Remodelling a nanobody against a B30.2/SPRY domain

The surface that this nanobody covered in the models was built mostly of loops around a few strands, with aromatic and aliphatic side chains lying among charged ones. It belonged to a B30.2/SPRY domain-containing protein from the fish group Otomorpha. Nothing was measured in the laboratory: every structure and outcome here was a computer prediction.

Target sequence, possibly one domain of the protein: MTSSATANVILDPNTGNPFLVLSSDGRSVRTETHSEFESKRNHHEYQKKYKHQYNGWTCVQATEGYNKGKHYWEVDVKGKNDWRIGVVKESAPREGFSKLNTATGYWTLRLQLGHLVALTEPVTKLNQAPPSKIGVHLDYEKGKLTFYDAENRKHIYTFEEEFRETVYPVFGTVETEKPLRII

Starting nanobody: EVQLVESGGGLVQPGGSLRLSCAASGRTFSTFNMGWYRQAPGKGRELVAGIDIEIGISGYADSVKGRFTISRDNAKNTLYLQMNSLRPEDTAVYYCAFGPEFFYYGTTGFIAYWGQGTLVTVSS

Predicted starting complex, target first:
């Protein structure tokens, strides 16, 4: 766990849903407010311009993907009521509202409506209280993606998968006031 | 197409109760998340309670936990919001919405069906 180098995870604005607002340092994401949306009303047309751009789900991926090694990153989710955090494989769907679970190439936890789940098929309900800081550890060769409550140093969930493609950190949020922040 | 009609709003005293209904016409809503939102004058819409179909969970805004209960009746194709221990700050137009995602401020809804709203006024 602690032997992995901390990854420098930077959000790729070219992949972000148009409703997402990314910080200039590429480490924070939230959904645009109503007033921000209204100030941009003259741009009605949306066309997908990039291969991995989300145009349904309010998700964004990192610029760097991994096809080997061990990688660790942390995400501040304090006070958030809704988020998705994990990895997505290169070939997975990003368009529209395709199902985002292990069957479609997503290995993610989701917090929604106060409930924490792993998006397996079928879904795995987790009995833990929502953490304020998430640690994510990828061991590509061993096919393990492990989630921790980083403040309490407590294991949350481990996906066991045989990864065969590059995987990218992926993040989703619907809240306008409390951003998701990569530490 | 799905059309949504809210009912059950009205004037109620603080501490009182109301039951809102949202009748969906046409298709069943078994493939969408379902939610109740409210909009007070001069404010945006906020999610009050929701049912996530894929996860099979219900959840609530902190301001209404323990007082409001969301439920559905698939046979009647109807979503309900039971509102107990009502307070003046619950005064708002209440909307139901069905879609693949729950919306907060700033997202606009080519991806959700909305009802026309029903007014709830909590006042003595």
């Amino acid at each position: 766990m602690t032997s992995s180098a901390t990854a420098n995870v930077i959000l790729d604005p070219n992949t972000g849903n148009p409703f997402l607002v990314l910080s200039s340092d590429g480490r924070s994401v939230r959904t645009e407010t109503h007033s921000e949306f209204e100030s941009k009303r003259n741009h009605h047309e949306y066309q997908k311009k990039y291969k991995h751009q989300y145009n349904g789900w309010t998700c964004v991926q990192a610029t760097e993907g991994y096809n080997k090694g061990k990688h660790y990153w942390e995400v501040d989710v304090k006070g958030k009521n809704d988020w998705r955090i994990g990895v997505v494989k290169e070939s997975a769907p990003r368009e529209g509202f395709s199902k985002l679970n292990t069957a479609t190439g997503y290995w993610t936890l989701r917090l929604q409506l106060g409930h924490l789940v792993a998006l397996t098929e079928p879904v795995t309900k987790l009995n833990q209280a929502p953490p304020s800081k998430i640690g994510v550890h990828l061991d590509y060769e061993k096919g393990k993606l492990t989630f921790y409550d980083a403040e309490n140093r407590k294991h949350i969930y481990t996906f066991e998968e045989e990864f065969r493609e590059t995987v990218y950190p992926v993040f989703g949020t619907v809240e306008t006031e409390k951003p998701l922040r990569i530490i | 197409e799905v059309q949504l009609v809210e009912s059950g709003g009205g004037l109620v005293q603080p501490g009182g109760s109301l039951r809102l209904s949202c009748a969906a016409s046409g298709r069943t809503f078994s493939t969408f998340n379902m939610g109740w939102y409210r909009q007070a004058p001069g404010k945006g819409r906020e999610l009050v309670a929701g049912i996530d179909i894929e996860i099979g969970i219900s959840g609530y805004a902190d301001s209404v936990k323990g007082r409001f209960t969301i439920s559905r009746d698939n046979a009647k194709n109807t979503l309900y919001l039971q509102m107990n221990s009502l307070r003046p700050e619950d005064t708002a137009v209440y909307y139901c919405a069905f879609g693949p995602e729950f919306f907060y401020y700033g997202t606009t809804g080519f991806i959700a069906y909305w009802g026309q709203g029903t007014l709830v006024t909590v006042s003595s």

Residues were numbered sequentially along each chain, without an antibody numbering scheme. At the outset, the binder's CDR2 lay against the target's Gln112, His115 and Val117, while CDR3 reached Phe19, Trp57, Phe97, Arg110 and their neighbours. Each round introduced replacements into the best design so far, called the parent.

1. We began in CDR3 with Y105F and G106I. The binder's Tyr105 had rested on the target's Thr176, and Gly106 had grazed His34 and Phe37. The pair ranked about level with the parent, which stayed in place. Phe105 made no steady contact and Ile106 only brushed His34, while neighbouring Tyr104 settled on the target's Thr58. One small contact may simply have made up for another.

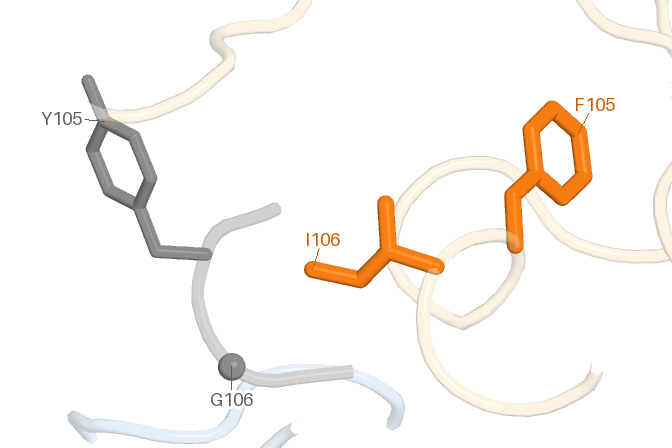
The close-up shows Y105F and G106I with the old binder laid onto the new pose and no target residue near enough to draw; in these views old side chains are gray, new ones orange and target residues blue. Each close-up shows one of several predicted models, with close polar atoms joined by dashes; only those that persist from model to model count as bonds in the text.

2. Next door, Y104R replaced a tyrosine that had only skimmed the target's Asp82 and Glu175. Predicted binding was essentially unchanged, and the tyrosine stayed. One might have expected arginine to pair with those acids, but it lay against the target's Asn81 and formed no salt bridge, which probably left the charge with little to offer.

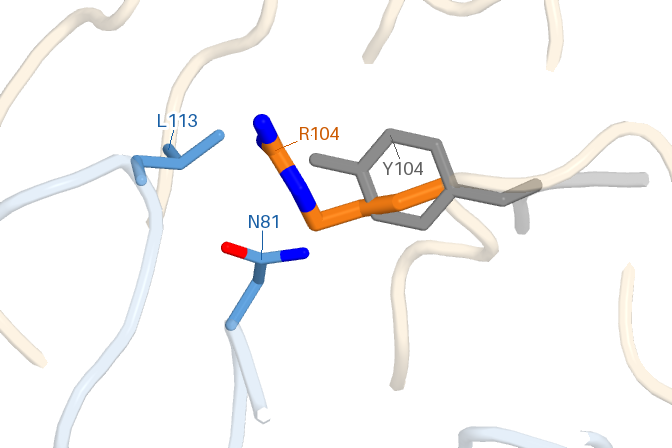
Y104R is shown with the target's Asn81 and Leu113, the old binder laid onto the new pose.

3. G106H put a ring on the CDR3 glycine that had passed lightly over the target's His34 and Phe37. The modelled interface neither improved nor deteriorated, so the parent was kept. The histidine found no lasting partner, although the binder's Glu101 picked up a salt bridge to the target's Arg84. As with isoleucine, extra bulk here seemed to find nothing to grip.

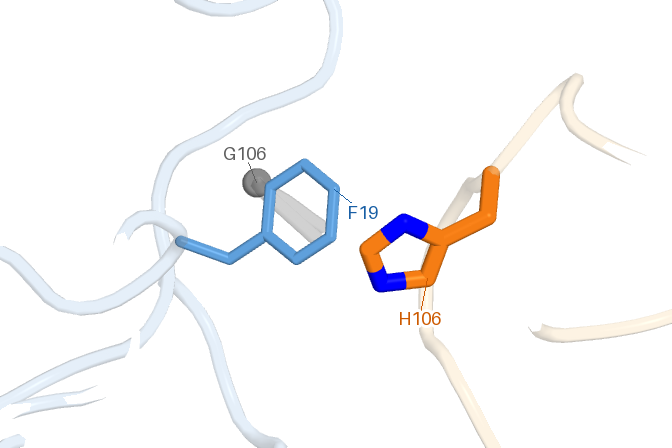
G106H appears beside the target's Phe19, with the old binder laid onto the new pose.

4. In CDR2, S58Y replaced a serine whose backbone had hydrogen-bonded to the target's His115. The variant performed much like the parent in silico and was set aside. Tyr58 lost that bond and hardly met His115, but the binder's Glu101 paired with the target's Arg84, and its Thr107 leaned on Thr31. Those gains may have offset the loss.

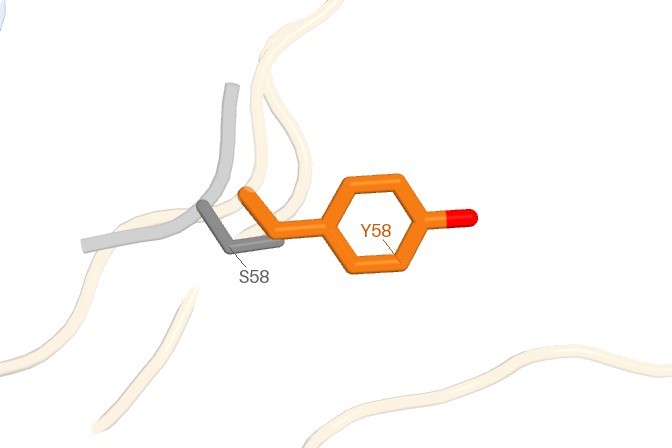
S58Y is shown with no target residue close enough to be drawn.

5. G56T added a branched side chain to a CDR2 glycine that had just reached the target's Lys125. No real change in affinity was predicted, and the parent stood. The threonine kept no steady hold on the target, so apparently little was either lost or gained.

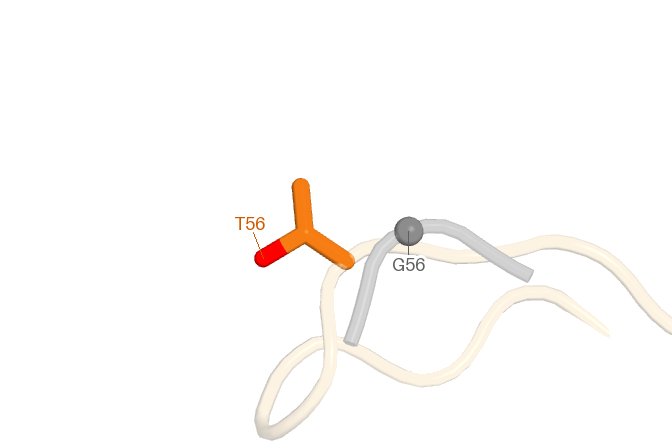
The view of G56T has no target residue within drawing distance.

6. This round combined S30N in CDR1 with E101L in CDR3. Ser30 had lacked a steady contact, whereas Glu101 had lain against the target's Trp57 and Val174 and formed a salt bridge with Arg110. The modelled interface improved, and this design became the parent. Asn30 was still unengaged, while Leu101 sat on Trp57 and Phe97. The binder's Asp52 took over the bridge to Arg110, its Ile55 met Gln112, and its Phe102 left Leu113. Leucine plausibly suited the aromatic patch, but neither replacement was tested alone.

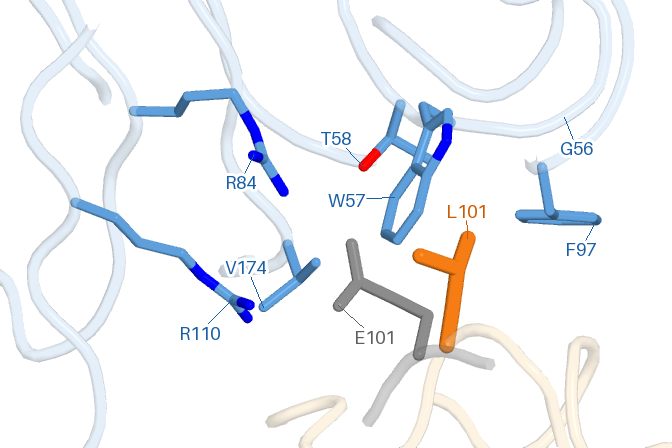
E101L is shown among the target's Trp57, Thr58, Arg84, Phe97, Arg110 and Val174.

7. D52N then removed the charge from the CDR2 aspartate that had paired with the target's Arg110. The design ranked far higher and was carried forward. Asn52 packed against the target's Gln112 and hydrogen-bonded to it. The binder's Asn33 also bonded to Gln112, Phe32 reached Trp57, and Ile55 reached Leu119. Meanwhile its Glu54 gave up Leu119 and its salt bridges to Arg84 and Arg110. So salt bridges disappeared and the prediction still got better. An amide can both donate and accept hydrogen bonds, and costs less to bury than a carboxylate, which probably made it the better partner for glutamine.

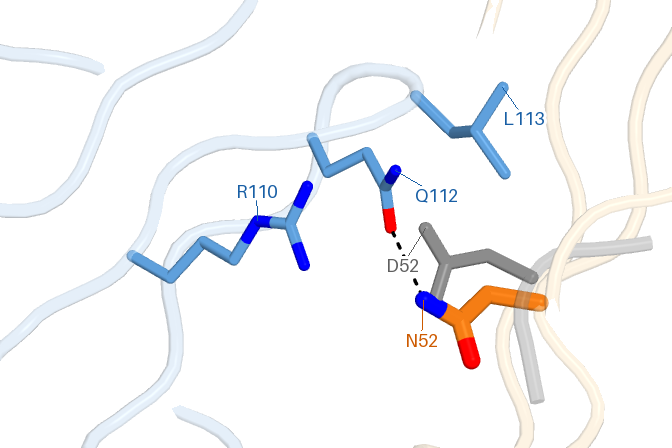
D52N is shown with the target's Arg110, Gln112 and Leu113.

8. P100I, G106D and G109R arrived together in CDR3. Pro100 had rested on the target's Phe97, Gly106 had skirted Glu32, Thr33, His34 and Thr176, and Gly109 had had no steady partner. This variant was predicted to bind far worse and was dropped. Ile100 spread over Trp57, Thr58, Phe97 and Val174, Arg109 paired with Glu32 and lay on Phe37, and Asp106 stayed free. But the pose shifted, and despite further CDR3 contacts, the binder's Phe32 lost Trp57, Asn33 lost Gln112, and Gly56 lost its backbone bond to Lys125. Reshaping CDR3 may have pulled the other loops off their partners, though no single replacement could be blamed.

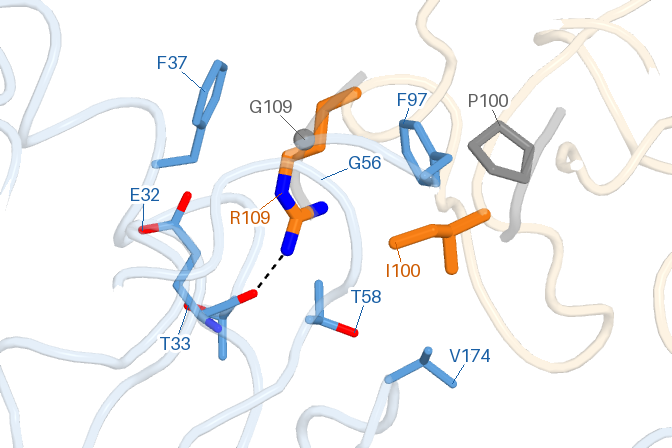
P100I and G109R are shown with target residues including Glu32, Phe37, Thr58, Phe97 and Val174.

9. S58E and G109D placed acids in CDR2 and CDR3. Ser58 had bonded through its backbone to the target's His115, while Gly109 had been unengaged. The pair underperformed in silico, leaving the parent in place. Glu58 kept the backbone bond and Asp109 found no partner, so the contacts did not explain the decline.

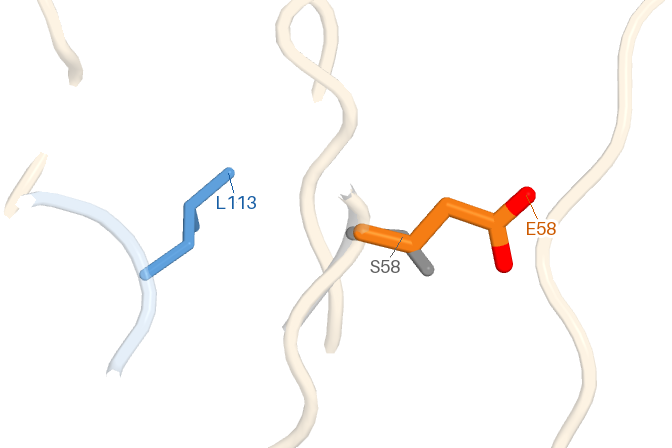
S58E is shown near the target's Leu113.

10. G50T enlarged a glycine at the base of CDR2 that had been in faint contact with the target's Leu113. The modelled interface deteriorated sharply, and the glycine was retained. The model could no longer place the binder with confidence, so there were no new contacts to interpret. Possibly a branched side chain had no room there.

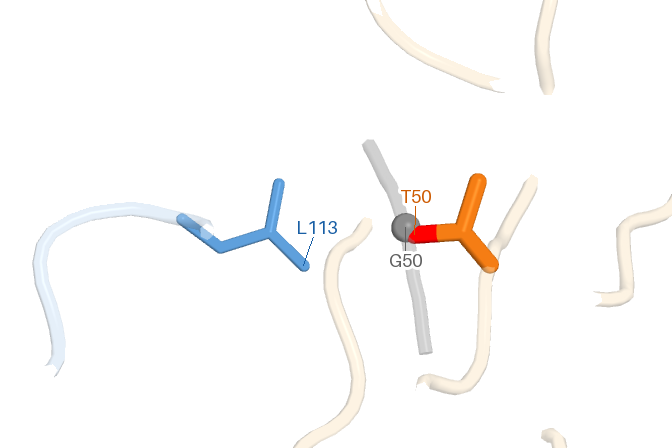
G50T is shown beside the target's Leu113.

11. T107S trimmed a methyl group from a CDR3 threonine that had brushed the target's Thr31, Glu32, Val174 and Thr176. The ranking hardly moved, and the parent remained. Serine made similarly glancing contacts, with His34 in place of Thr31, suggesting that the methyl had contributed little.

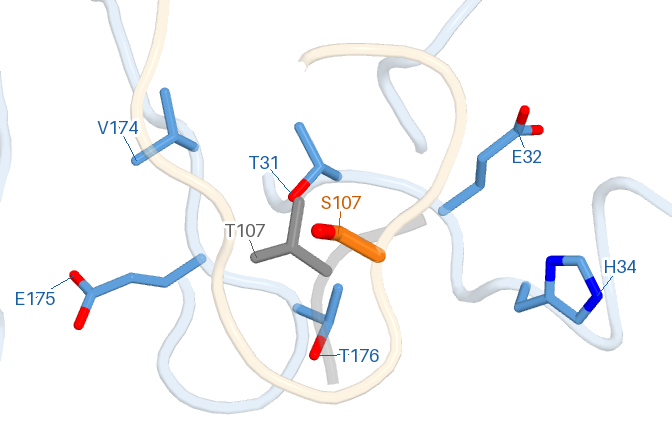
T107S is shown with the target's Thr31, Glu32, His34, Val174, Glu175 and Thr176.

12. This round joined I55H in CDR2 to T107Q and T108S in CDR3. Ile55 had nestled against the target's Val117, Leu119 and Val123, Thr107 had made only the light contacts just described, and Thr108 had lain on His34 and Phe37. The combination was expected to reduce affinity and was not kept. His55 lost Val117, and Ser108 lost Phe37 while hydrogen-bonding to His34. Gln107 packed on Thr176 and bonded to Thr31 and the backbone of Val174. The new hydrogen bonds perhaps failed to repay the lost nonpolar packing, although the three effects could not be separated.

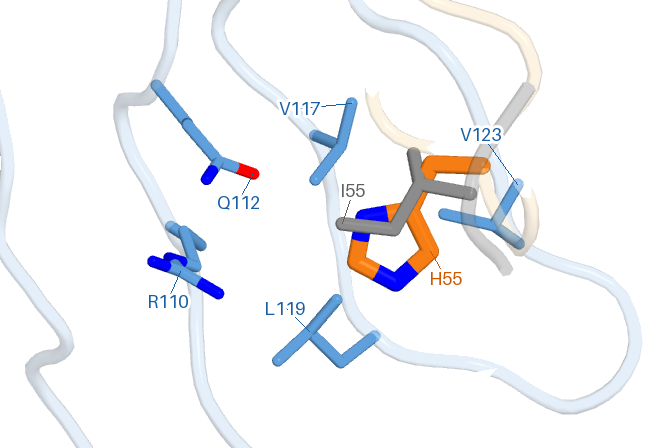
I55H is shown with the target's Arg110, Gln112, Val117, Leu119 and Val123.

13. P100Y and G106F brought aromatic rings into CDR3, where the proline had sat on the target's Phe97 and the glycine had skimmed Glu32 through His34 and Thr176. The design ranked far lower and was discarded. Tyr100 touched Trp57 and Phe97, Phe106 found no steady partner, and Tyr105 gained Thr176. However, the binder's Phe102 came off Gln112 and Leu113. As in round 8, losing the proline may have disturbed the loop's shape, but position 106 had changed on both occasions too.

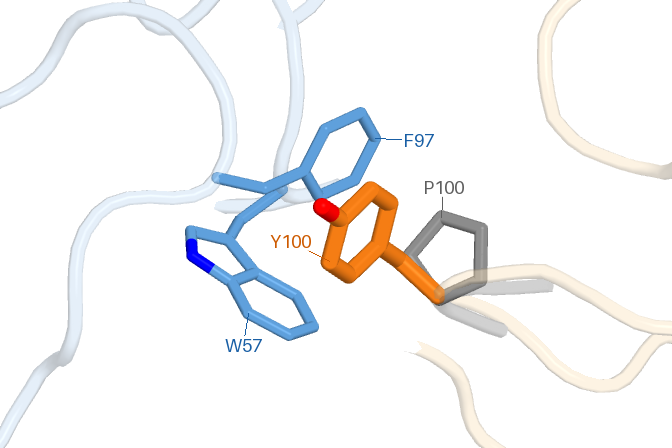
P100Y is shown with the target's Trp57 and Phe97.

14. G56E in CDR2 was combined with L101E and T108V in CDR3. The binder's Gly56 had bonded through its backbone to the target's Lys125, Leu101 had rested on Trp57, and Thr108 on His34 and Phe37. The trio outperformed the parent in silico and took its place. Glu56 preserved the backbone bond, and Val108 kept Phe37, a natural partner for a nonpolar side chain. Glu101 packed on Trp57 and Val174 and regained Arg110, despite sitting near the like-charged Asp82. The binder's Ile55 lost Val117 and Leu119. This round undid a replacement from round 6, perhaps to advantage because neutral Asn52 had left Arg110 available, but no replacement was isolated.

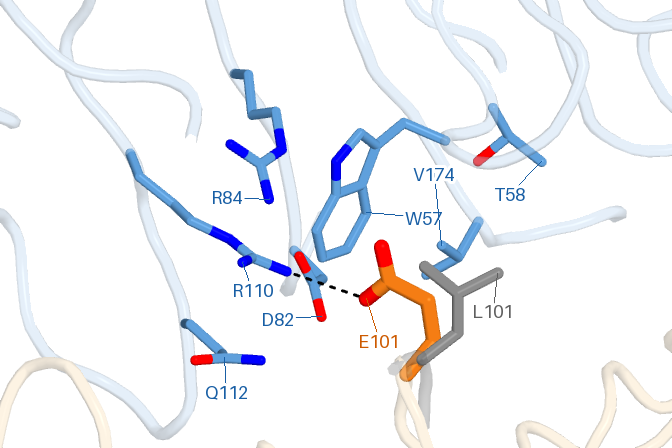
L101E is shown with target residues including Trp57, Asp82, Arg84, Arg110 and Val174.

15. E54D shortened a CDR2 acid that had only grazed the target's Lys99. The variant was predicted to bind about as well as the parent, which was kept. Aspartate grazed the same lysine, so side-chain length seemed to matter little at this fringe.

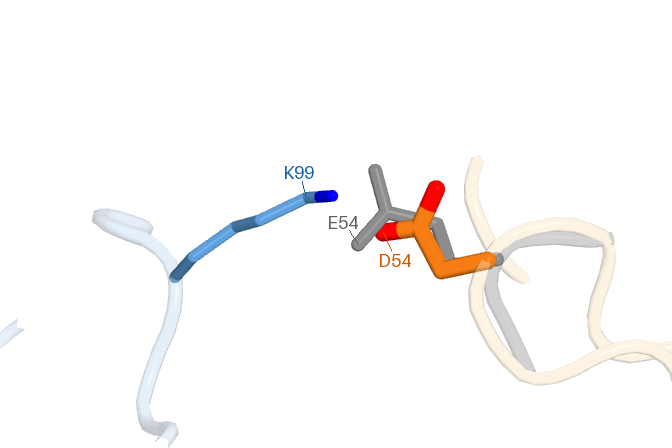
E54D is shown with the target's Lys99.

The best design overall came from round 14 and carried S30N, D52N, G56E and T108V, with position 101 back at glutamate. It ranked far higher than the starting nanobody, and its interface was predicted with confidence.

Final nanobody: EVQLVESGGGLVQPGGSLRLSCAASGRTFNTFNMGWYRQAPGKGRELVAGINIEIEISGYADSVKGRFTISRDNAKNTLYLQMNSLRPEDTAVYYCAFGPEFFYYGTVGFIAYWGQGTLVTVSS

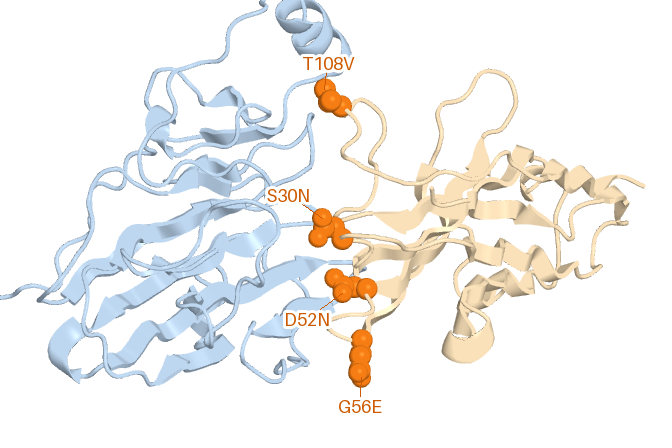
The whole final complex is shown with the target pale blue, the binder pale orange and the side chains that differ from the start as orange spheres.

So what did this target want? The predictions favored neutral hydrogen-bonding partners for its Gln112, supplied by the binder's Asn33 and Asn52, with D52N the clearest single gain. The target's Trp57 and Phe97 were covered by the binder's Phe32, Pro100 and Asn30, while Glu101 packed on Trp57 and paired with Arg110. Leucine had also served at 101, so the best choice there may have depended on its surroundings. Nonpolar side chains at binder positions 55, 57, 102, 108 and 110 met the target's Val123, Leu113, Phe37 and Thr58, and Tyr104 ended up hydrogen-bonded to Asp82. Binder positions 56, 58 and 106 bonded through their backbones to Lys125, His115 and His34.

The predictions argued against aspartate at binder position 52 and threonine in place of Gly50. Less certainly, since these came in combinations, they disfavored replacing Pro100, charging position 109, or trading nonpolar packing at 55 and 108 for polar contacts. Above all, they favored keeping all three loops seated together over adding contacts to any one of them.